The target is a copper chaperone from Roseicella, possibly a single domain of it.

Target sequence: MVRFKVGNMRCGGCARAVTAALRSVDPKAEVHVDLARREISVESWTSDDRLSHALRNAGFEGQRLAA

Starting nanobody, numbered sequentially: QVQLQESGGGLVQAGGSLRLSCAASGGPLSNFMTAWFRQAPGKAREFAAGIGALRGTTDYEDSVKGRFTISRDNAKNTMYLQMNSLKPEDTAVYYCAAKGYVLDSYTGRDYEVVYWGKGTQVTVSS

Structure prediction before any mutation:
């Protein structure tokens, strides 16, 4: 899985928007959100670059974290 | 590093069954997202069935759901695809794949890596 720090993800509504953005490029993506840490974990066969781009297009920053 | 070897492909009549195996070496498959992809002649390689790394959740492309069953035996480090009720449309080269992440100690970043087998041909005659 890939992990992102999403500094502007501050609430449950943001978490739902992030999840929707990722599933717009991969409907089968498995997404786990940690709001307290402002982090997400994603399992997807879509490339990490495409996932990062989807976050950016939805208005979120997504800094990739070391696994 | 990780090497994947498929087996079990062949020629079968429509309605028949085959079981594909993907044996792995160089690392445990349980650390990876794993899947079977297939590529029919003149078409793009497509996902058929997969197992997630985190929870081991199985997932299937709609066209194979109910007919194909993916499983993994971690003790044998082998992934399987049981294919039942085969159709001519299932004719393809089947690839096993494993996706994970490798830490580059030089940069301190990890990067995605996908390992692929060489493929095994499945041909379903009408």
């Amino acid at each position: 899985m890939v992990r992102f720090k999403v500094g502007n993800m501050r609430c449950g509504g943001c978490a739902r928007a992030v999840t929707a953005a990722l599933r717009s490029v991969d409907p089968k993506a498995e997404v786990h959100v940690d709001l307290a840490r402002r982090e997400i974990s994603v399992e997807s066969w879509t490339s990490d670059d495409r996932l990062s781009h989807a976050l950016r297009n939805a208005g979120f920053e997504g800094q990739r974290l070391a696994a | 590093q990780v090497q994947l070897q498929e087996s079990g492909g062949g020629l079968v009549q429509a309605g028949g069954s085959l079981r594909l195996s993907c044996a792995a070496s160089g690392g445990p498959l349980s650390n990876f997202m794993t899947a079977w992809f297939r590529q029919a002649p003149g078409k793009a390689r497509e996902f058929a069935a997969g197992i997630g790394a985190l929870r081991g959740t199985t997932d299937y492309e709609d066209s194979v759901k109910g007919r194909f069953t993916i499983s993994r035996d971690n003790a044998k480090n082998t992934m399987y695809l049981q294919m039942n009720s085969l159709k001519p449309e299932d004719t393809a080269v089947y690839y096993c794949a494993a996706k994970g992440y490798v830490l580059d100690s030089y940069t301190g970043r990890d990067y995605e890596v996908v390992y692929w087998g060489k493929g095994t041909q499945v041909t379903v005659s009408s």

All structures and binding outcomes here come from computation, not experiment.

## Mutant 1: CDR1

The binder's Met33 lies against target Glu43, Ser44 and Trp45, and its Ala35 also meets Trp45. With methionine 33 to glutamine and alanine 35 to tryptophan, it is predicted to bind less strongly. No reliable complex emerges; added polarity or bulk beside the indole could be responsible.

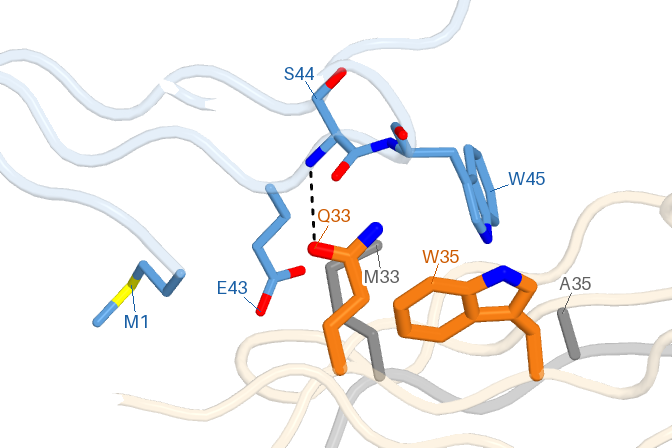
Methionine 33 to glutamine and alanine 35 to tryptophan near target Glu43, Ser44 and Trp45, with old side chains gray, new ones orange and target residues blue. Dashes in these pictures mark polar contacts in a single prediction; some don't hold up in repeat predictions, and the text doesn't count them.

## Mutant 2: CDR1 and CDR3

Ala35 touches target Trp45, Tyr111 grazes Arg64, and Tyr101 contacts Met1, Val2 and Arg64 while hydrogen-bonding to Asp48. Under alanine 35 to serine, tyrosine 101 to glutamine and tyrosine 111 to lysine, predicted binding is far worse. Placement is too uncertain to suggest a cause.

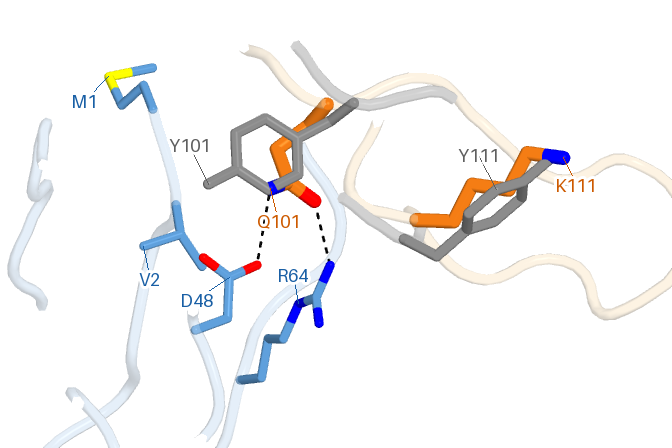
Tyrosine 101 to glutamine and tyrosine 111 to lysine near target Asp48 and Arg64.

## Mutant 3: CDR2 and CDR3

The substitutions are alanine 53 to valine, tyrosine 101 to phenylalanine and aspartate 110 to glutamine. The originals bond, respectively, to target Glu43 (through binder backbone), Asp48, and Arg64 and Ala67. The predicted outcome is a loss, with no dependable pose. Removing Asp110's salt bridge to Arg64 may contribute.

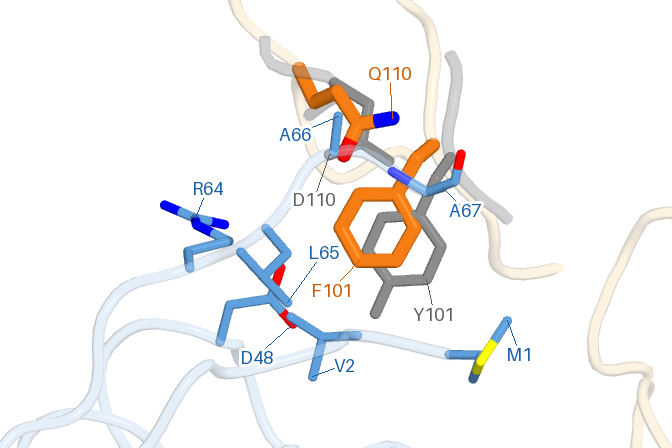
Tyrosine 101 to phenylalanine and aspartate 110 to glutamine near target Asp48 and Arg64.

## Mutant 4: CDR1 and CDR2

Met33 covers target residues 43 to 45, and Asp59 touches Lys28. For methionine 33 to leucine with aspartate 59 to glutamine, predicted association is favored, making this the working design. Leucine keeps methionine's contacts, while glutamine adds a hydrogen bond to Lys28's backbone. Either the less flexible hydrophobe or the new bond could help.

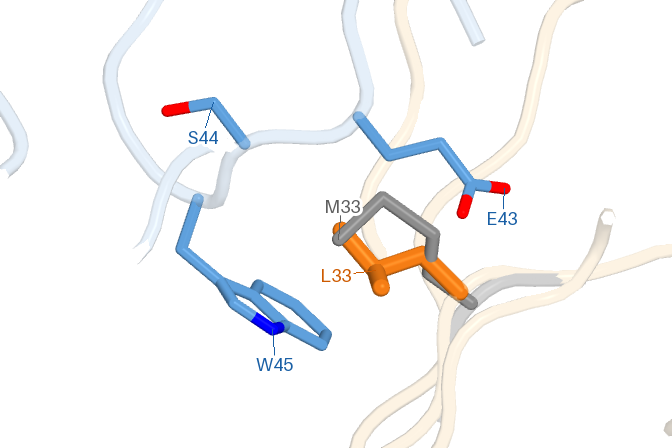
Methionine 33 to leucine beside target Glu43, Ser44 and Trp45.

## Mutant 5: CDR3

Ala97 meets target Trp45, Gly108 has no steady partner, and Glu112 touches Ser47 and bonds to Asp48's backbone. Given alanine 97 to glycine, glycine 108 to lysine and glutamate 112 to serine, the binder is predicted to bind about as strongly. All three new residues only brush the target. Relieving repulsion from Asp48 may offset lost contacts. The working design stays.

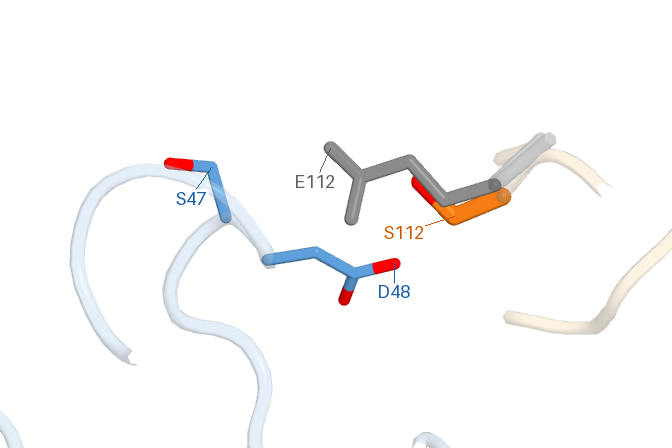
Glutamate 112 to serine near target Ser47 and Asp48.

## Mutant 6: CDR2 and CDR3

Gln59 bonds to target Lys28, Leu103 lacks steady contact, and Tyr111 skims Arg64. Under glutamine 59 to aspartate, leucine 103 to isoleucine and tyrosine 111 to glutamate, predicted binding is worse. Asp59 trades the backbone bond for a salt bridge, while binder Phe47 loses Lys28 and Arg55 loses its bond to target His32. Charge pairing apparently fails to compensate.

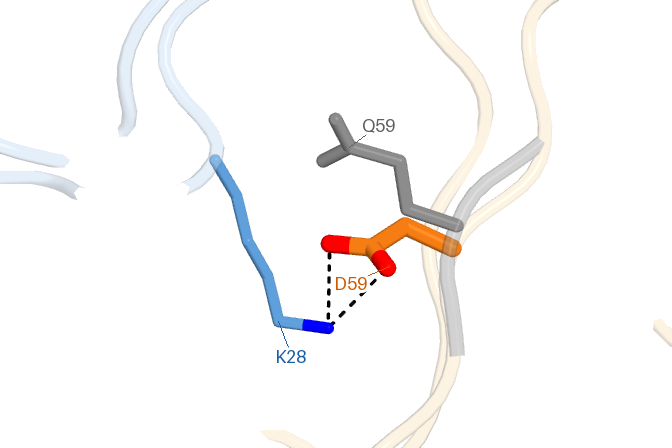
Glutamine 59 to aspartate beside target Lys28.

## Mutant 7: CDR1

Alanine 35 to phenylalanine alone replaces a methyl group touching target Trp45. The predicted outcome is a large loss, without a credible complex. The ring probably occupies space the indole needs.

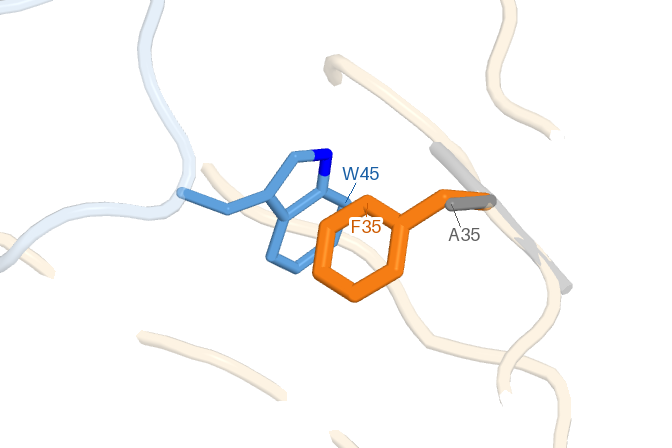
Alanine 35 to phenylalanine beside target Trp45, overlaid on the earlier design's pose.

## Mutant 8: CDR1 and CDR3

Ala35 adjoins target Trp45, and Tyr111 grazes Arg64. For alanine 35 to tyrosine with tyrosine 111 to serine, predicted association is strongly disfavored. The pose is uncertain, plausibly from the same crowding as with phenylalanine.

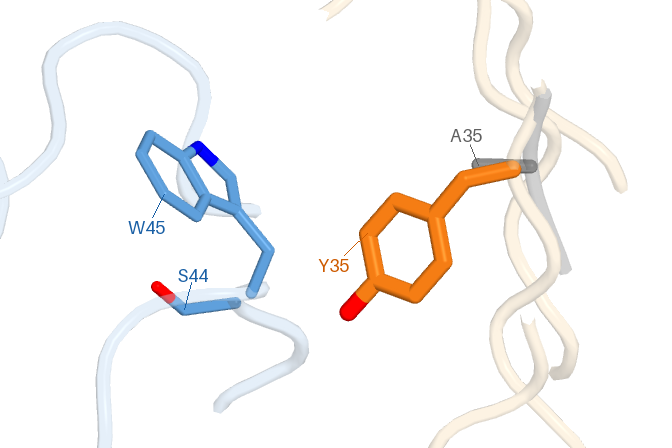
Alanine 35 to tyrosine near target Ser44 and Trp45.

## Mutant 9: CDR2 and CDR3

Leu54's backbone bonds to target Glu43, Arg55 bonds to His32, and Tyr111 skims Arg64. With leucine 54 to glutamate, arginine 55 to lysine and tyrosine 111 to glutamate, the binder is expected to bind less strongly. Both bonds disappear, perhaps because acidic target Glu30 and Glu43 repel Glu54.

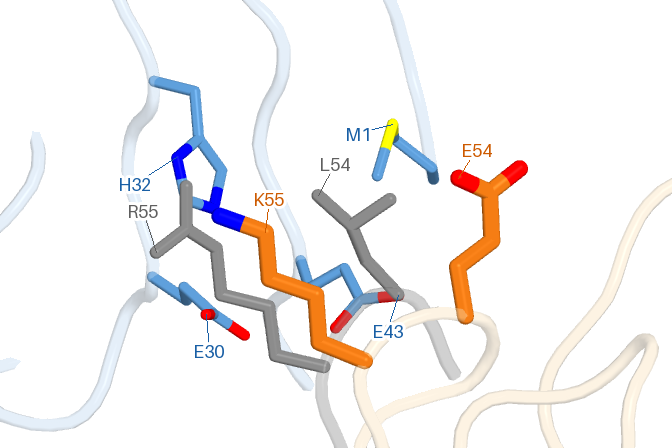
Leucine 54 to glutamate and arginine 55 to lysine near target Glu30, His32 and Glu43.

## Mutant 10: CDR2 and CDR3

Ala53, Gln59 and Tyr101 bond to target Glu43, Lys28 and Asp48, respectively. Under alanine 53 to histidine, glutamine 59 to aspartate and tyrosine 101 to leucine, predicted binding is much worse. No trustworthy pose remains to explain why.

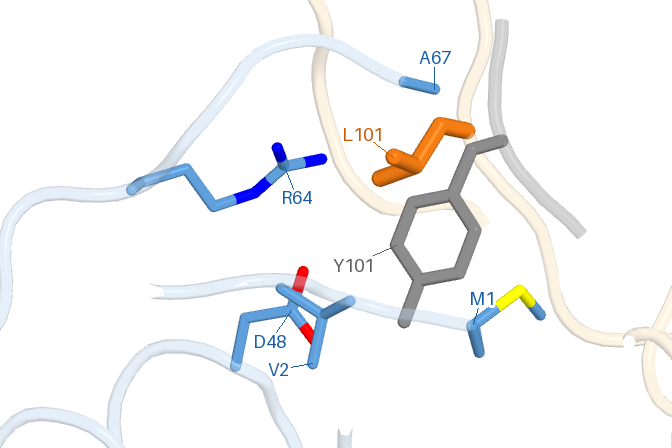
Tyrosine 101 to leucine near target Met1, Val2 and Asp48.

## Mutant 11: CDR2 and CDR3

This mutant combines alanine 53 to histidine, leucine 54 to tryptophan and aspartate 110 to glutamate. The first two positions bond through backbone to target Glu43, the third to Arg64 and Ala67. The predicted outcome is essentially no change, so nothing carries forward. The Glu43 bonds survive, and Trp54 reaches target Met1, Glu30 and His32. Lost bonds from Arg55 to His32 and position 110 to Ala67 may cancel that gain.

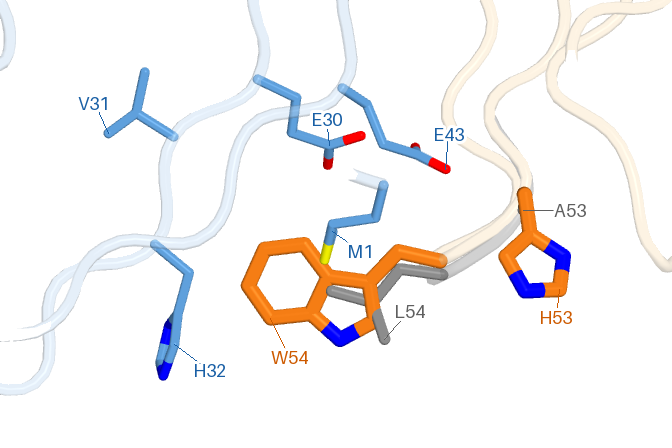
Leucine 54 to tryptophan and alanine 53 to histidine near target Glu30, His32 and Glu43.

## Mutant 12: CDR1 and CDR3

Ala35 contacts target Trp45, and Asp110 bonds to Arg64 and Ala67. For alanine 35 to serine with aspartate 110 to tyrosine, predicted association is heavily disfavored, and placement is unreliable. Serine fares badly again, though never alone, so its role remains uncertain.

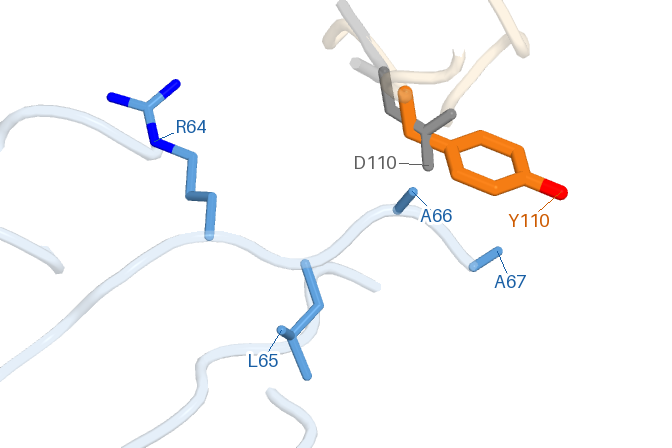
Aspartate 110 to tyrosine near target Arg64 and Ala67.

## Mutant 13: CDR1 and CDR3

Leu33 rests against target Trp45, Ala98 grazes it, and Glu112 bonds to Asp48. Given leucine 33 to tyrosine, alanine 98 to phenylalanine and glutamate 112 to tyrosine, the binder is predicted to bind far less strongly. No convincing complex forms; the added rings may overcrowd the site.

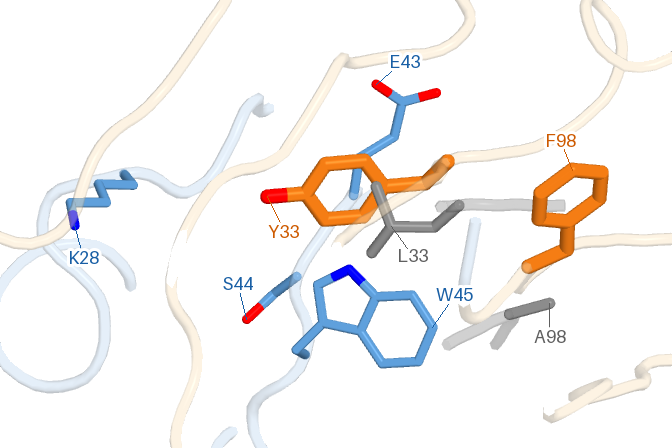
Leucine 33 to tyrosine and alanine 98 to phenylalanine near target Ser44 and Trp45.

## Mutant 14: CDR2 and CDR3

Arg55 bonds to target His32, Asp110 to Arg64 and Ala67, and Glu112 to Asp48. Under arginine 55 to lysine, aspartate 110 to glutamate and glutamate 112 to glutamine, predicted binding is worse. Glu110 preserves its contacts, but Lys55 and Gln112 lose their hydrogen bonds, a possible cause.

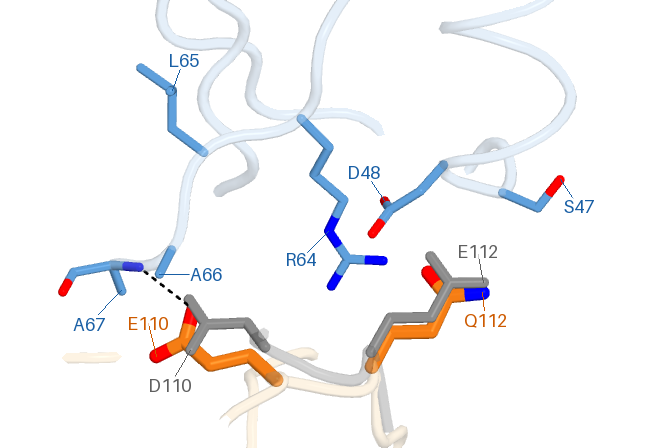
Aspartate 110 to glutamate and glutamate 112 to glutamine near target Asp48, Arg64 and Ala67.

## Mutant 15: CDR2

Glycine 52 to threonine adds a side chain where the binder only skims target Glu43. The predicted outcome is an improvement, and this becomes the working design. Thr52 hydrogen-bonds to target Glu30, which Arg55 now also touches. The hydroxyl likely supplies a partner for that carboxylate.

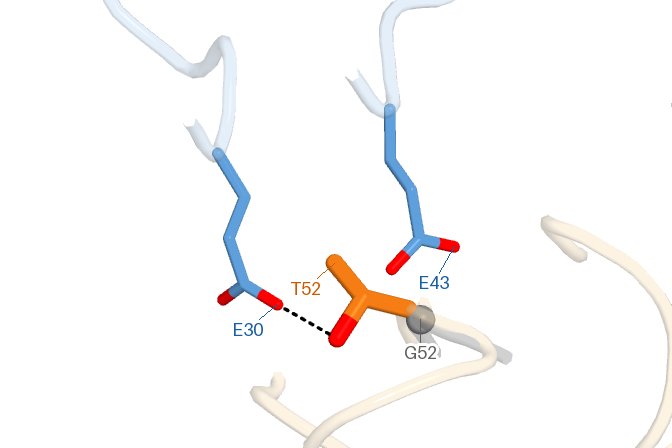
Glycine 52 to threonine near target Glu30 and Glu43.

## Mutant 16: CDR2 and CDR3

Leu54 meets target Met1 and Glu43, Arg55 touches Glu30, and Tyr101 contacts Met1, Val2 and Asp48. For leucine 54 to alanine, arginine 55 to tyrosine and tyrosine 101 to leucine, predicted association is favored, and all three join the working design.

Ala54 keeps the backbone bond to Glu43, Tyr55 lies against His32, and Leu101 makes only glancing contact. Binder Asp110 exchanges its backbone bond to Arg64 for a salt bridge and loses packing against Ala67, while Glu112 reaches target Val2 and Val114 reaches Trp45. The benefit may come from CDR3 resettling, since Leu101 also appeared in unfavorable mutant 10.

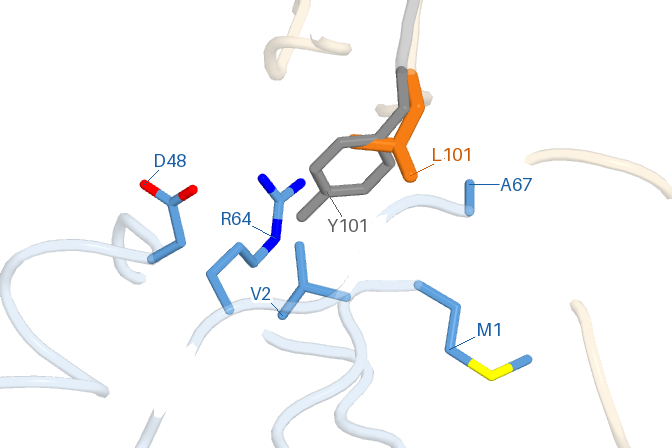
Tyrosine 101 to leucine near target Met1, Val2 and Arg64.

## Mutant 17: CDR3

Neither Ser105 nor Arg109 steadily touches the target. With serine 105 to proline and arginine 109 to lysine, the binder is expected to bind about as strongly. The replacements also stay clear, probably explaining this, and are not kept.

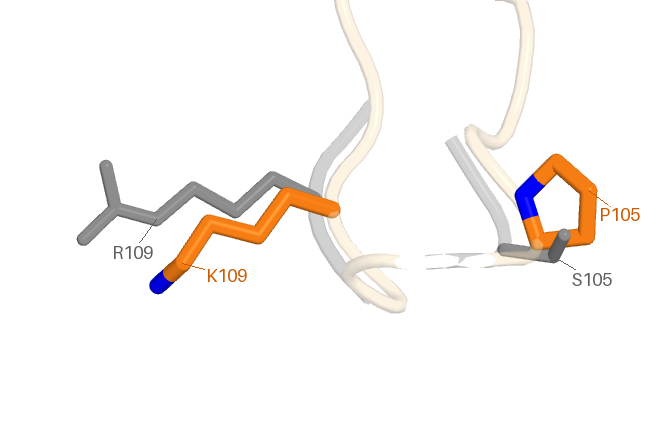
Serine 105 to proline and arginine 109 to lysine, with no target residue close enough to draw.

## Mutant 18: CDR1 and CDR2

Ala35 touches target Trp45, Thr52 bonds to Glu30, and Gln59 to Lys28. Under alanine 35 to arginine, threonine 52 to phenylalanine and glutamine 59 to arginine, predicted binding is far worse, with no reliable pose. Crowding, the missing hydroxyl and positive charge near Lys28 are all possible causes.

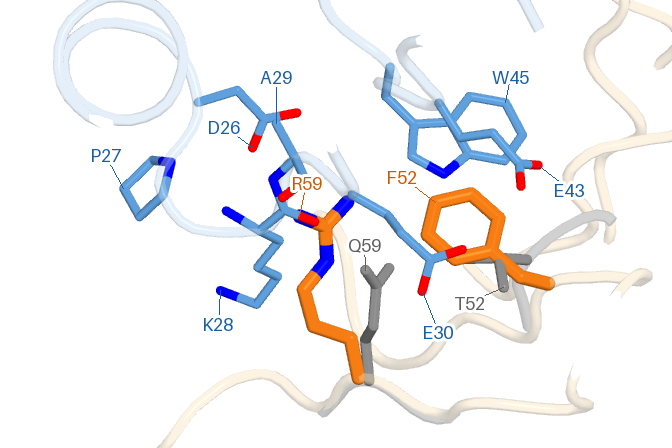
Threonine 52 to phenylalanine and glutamine 59 to arginine near target Lys28 and Glu30, overlaid on the earlier design's pose.

## What the target wants

Mutant 16 is the best overall, incorporating the substitutions of mutants 4 and 15. Its predicted binding is far better than the start's, with moderate confidence in the interface.

Final sequence: QVQLQESGGGLVQAGGSLRLSCAASGGPLSNFLTAWFRQAPGKAREFAAGITAAYGTTQYEDSVKGRFTISRDNAKNTMYLQMNSLKPEDTAVYYCAAKGLVLDSYTGRDYEVVYWGKGTQVTVSS

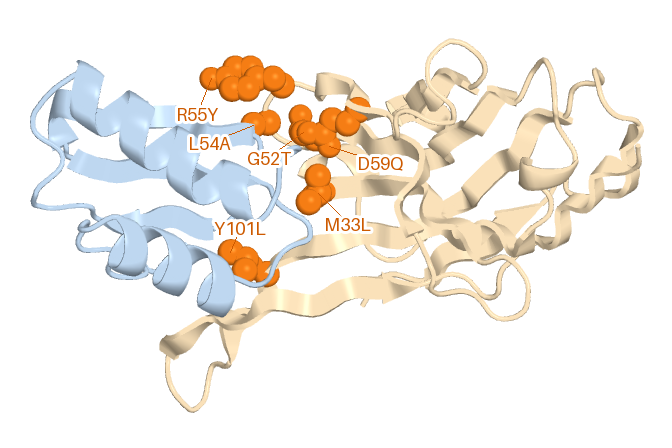
The final complex, with target pale blue, binder pale orange and changed side chains as orange spheres.

The predictions favor a nonpolar pocket for target Trp45, lined by binder Leu33, Ala35, Phe37, Phe47, Ala97, Val114 and the chain of Lys99, which also bonds to the backbone of target Ser44 and Thr46.

In CDR2, they favor a small hydroxyl-bearing residue at 52 for target Glu30, backbone bonds from 53 and 54 to Glu43, and glutamine at 59 for Lys28. Tyr55 against target His32 and Leu101 are supported only together with Ala54. In CDR3, Asp110 pairs with target Arg64 and Glu112 bonds to Asp48's backbone, though some replacements are tolerated.

Above all, the predictions favor keeping alanine at 35 and avoiding bulk around Trp45. More tentatively, they discourage an acid at 54 or 59 and lysine at 55.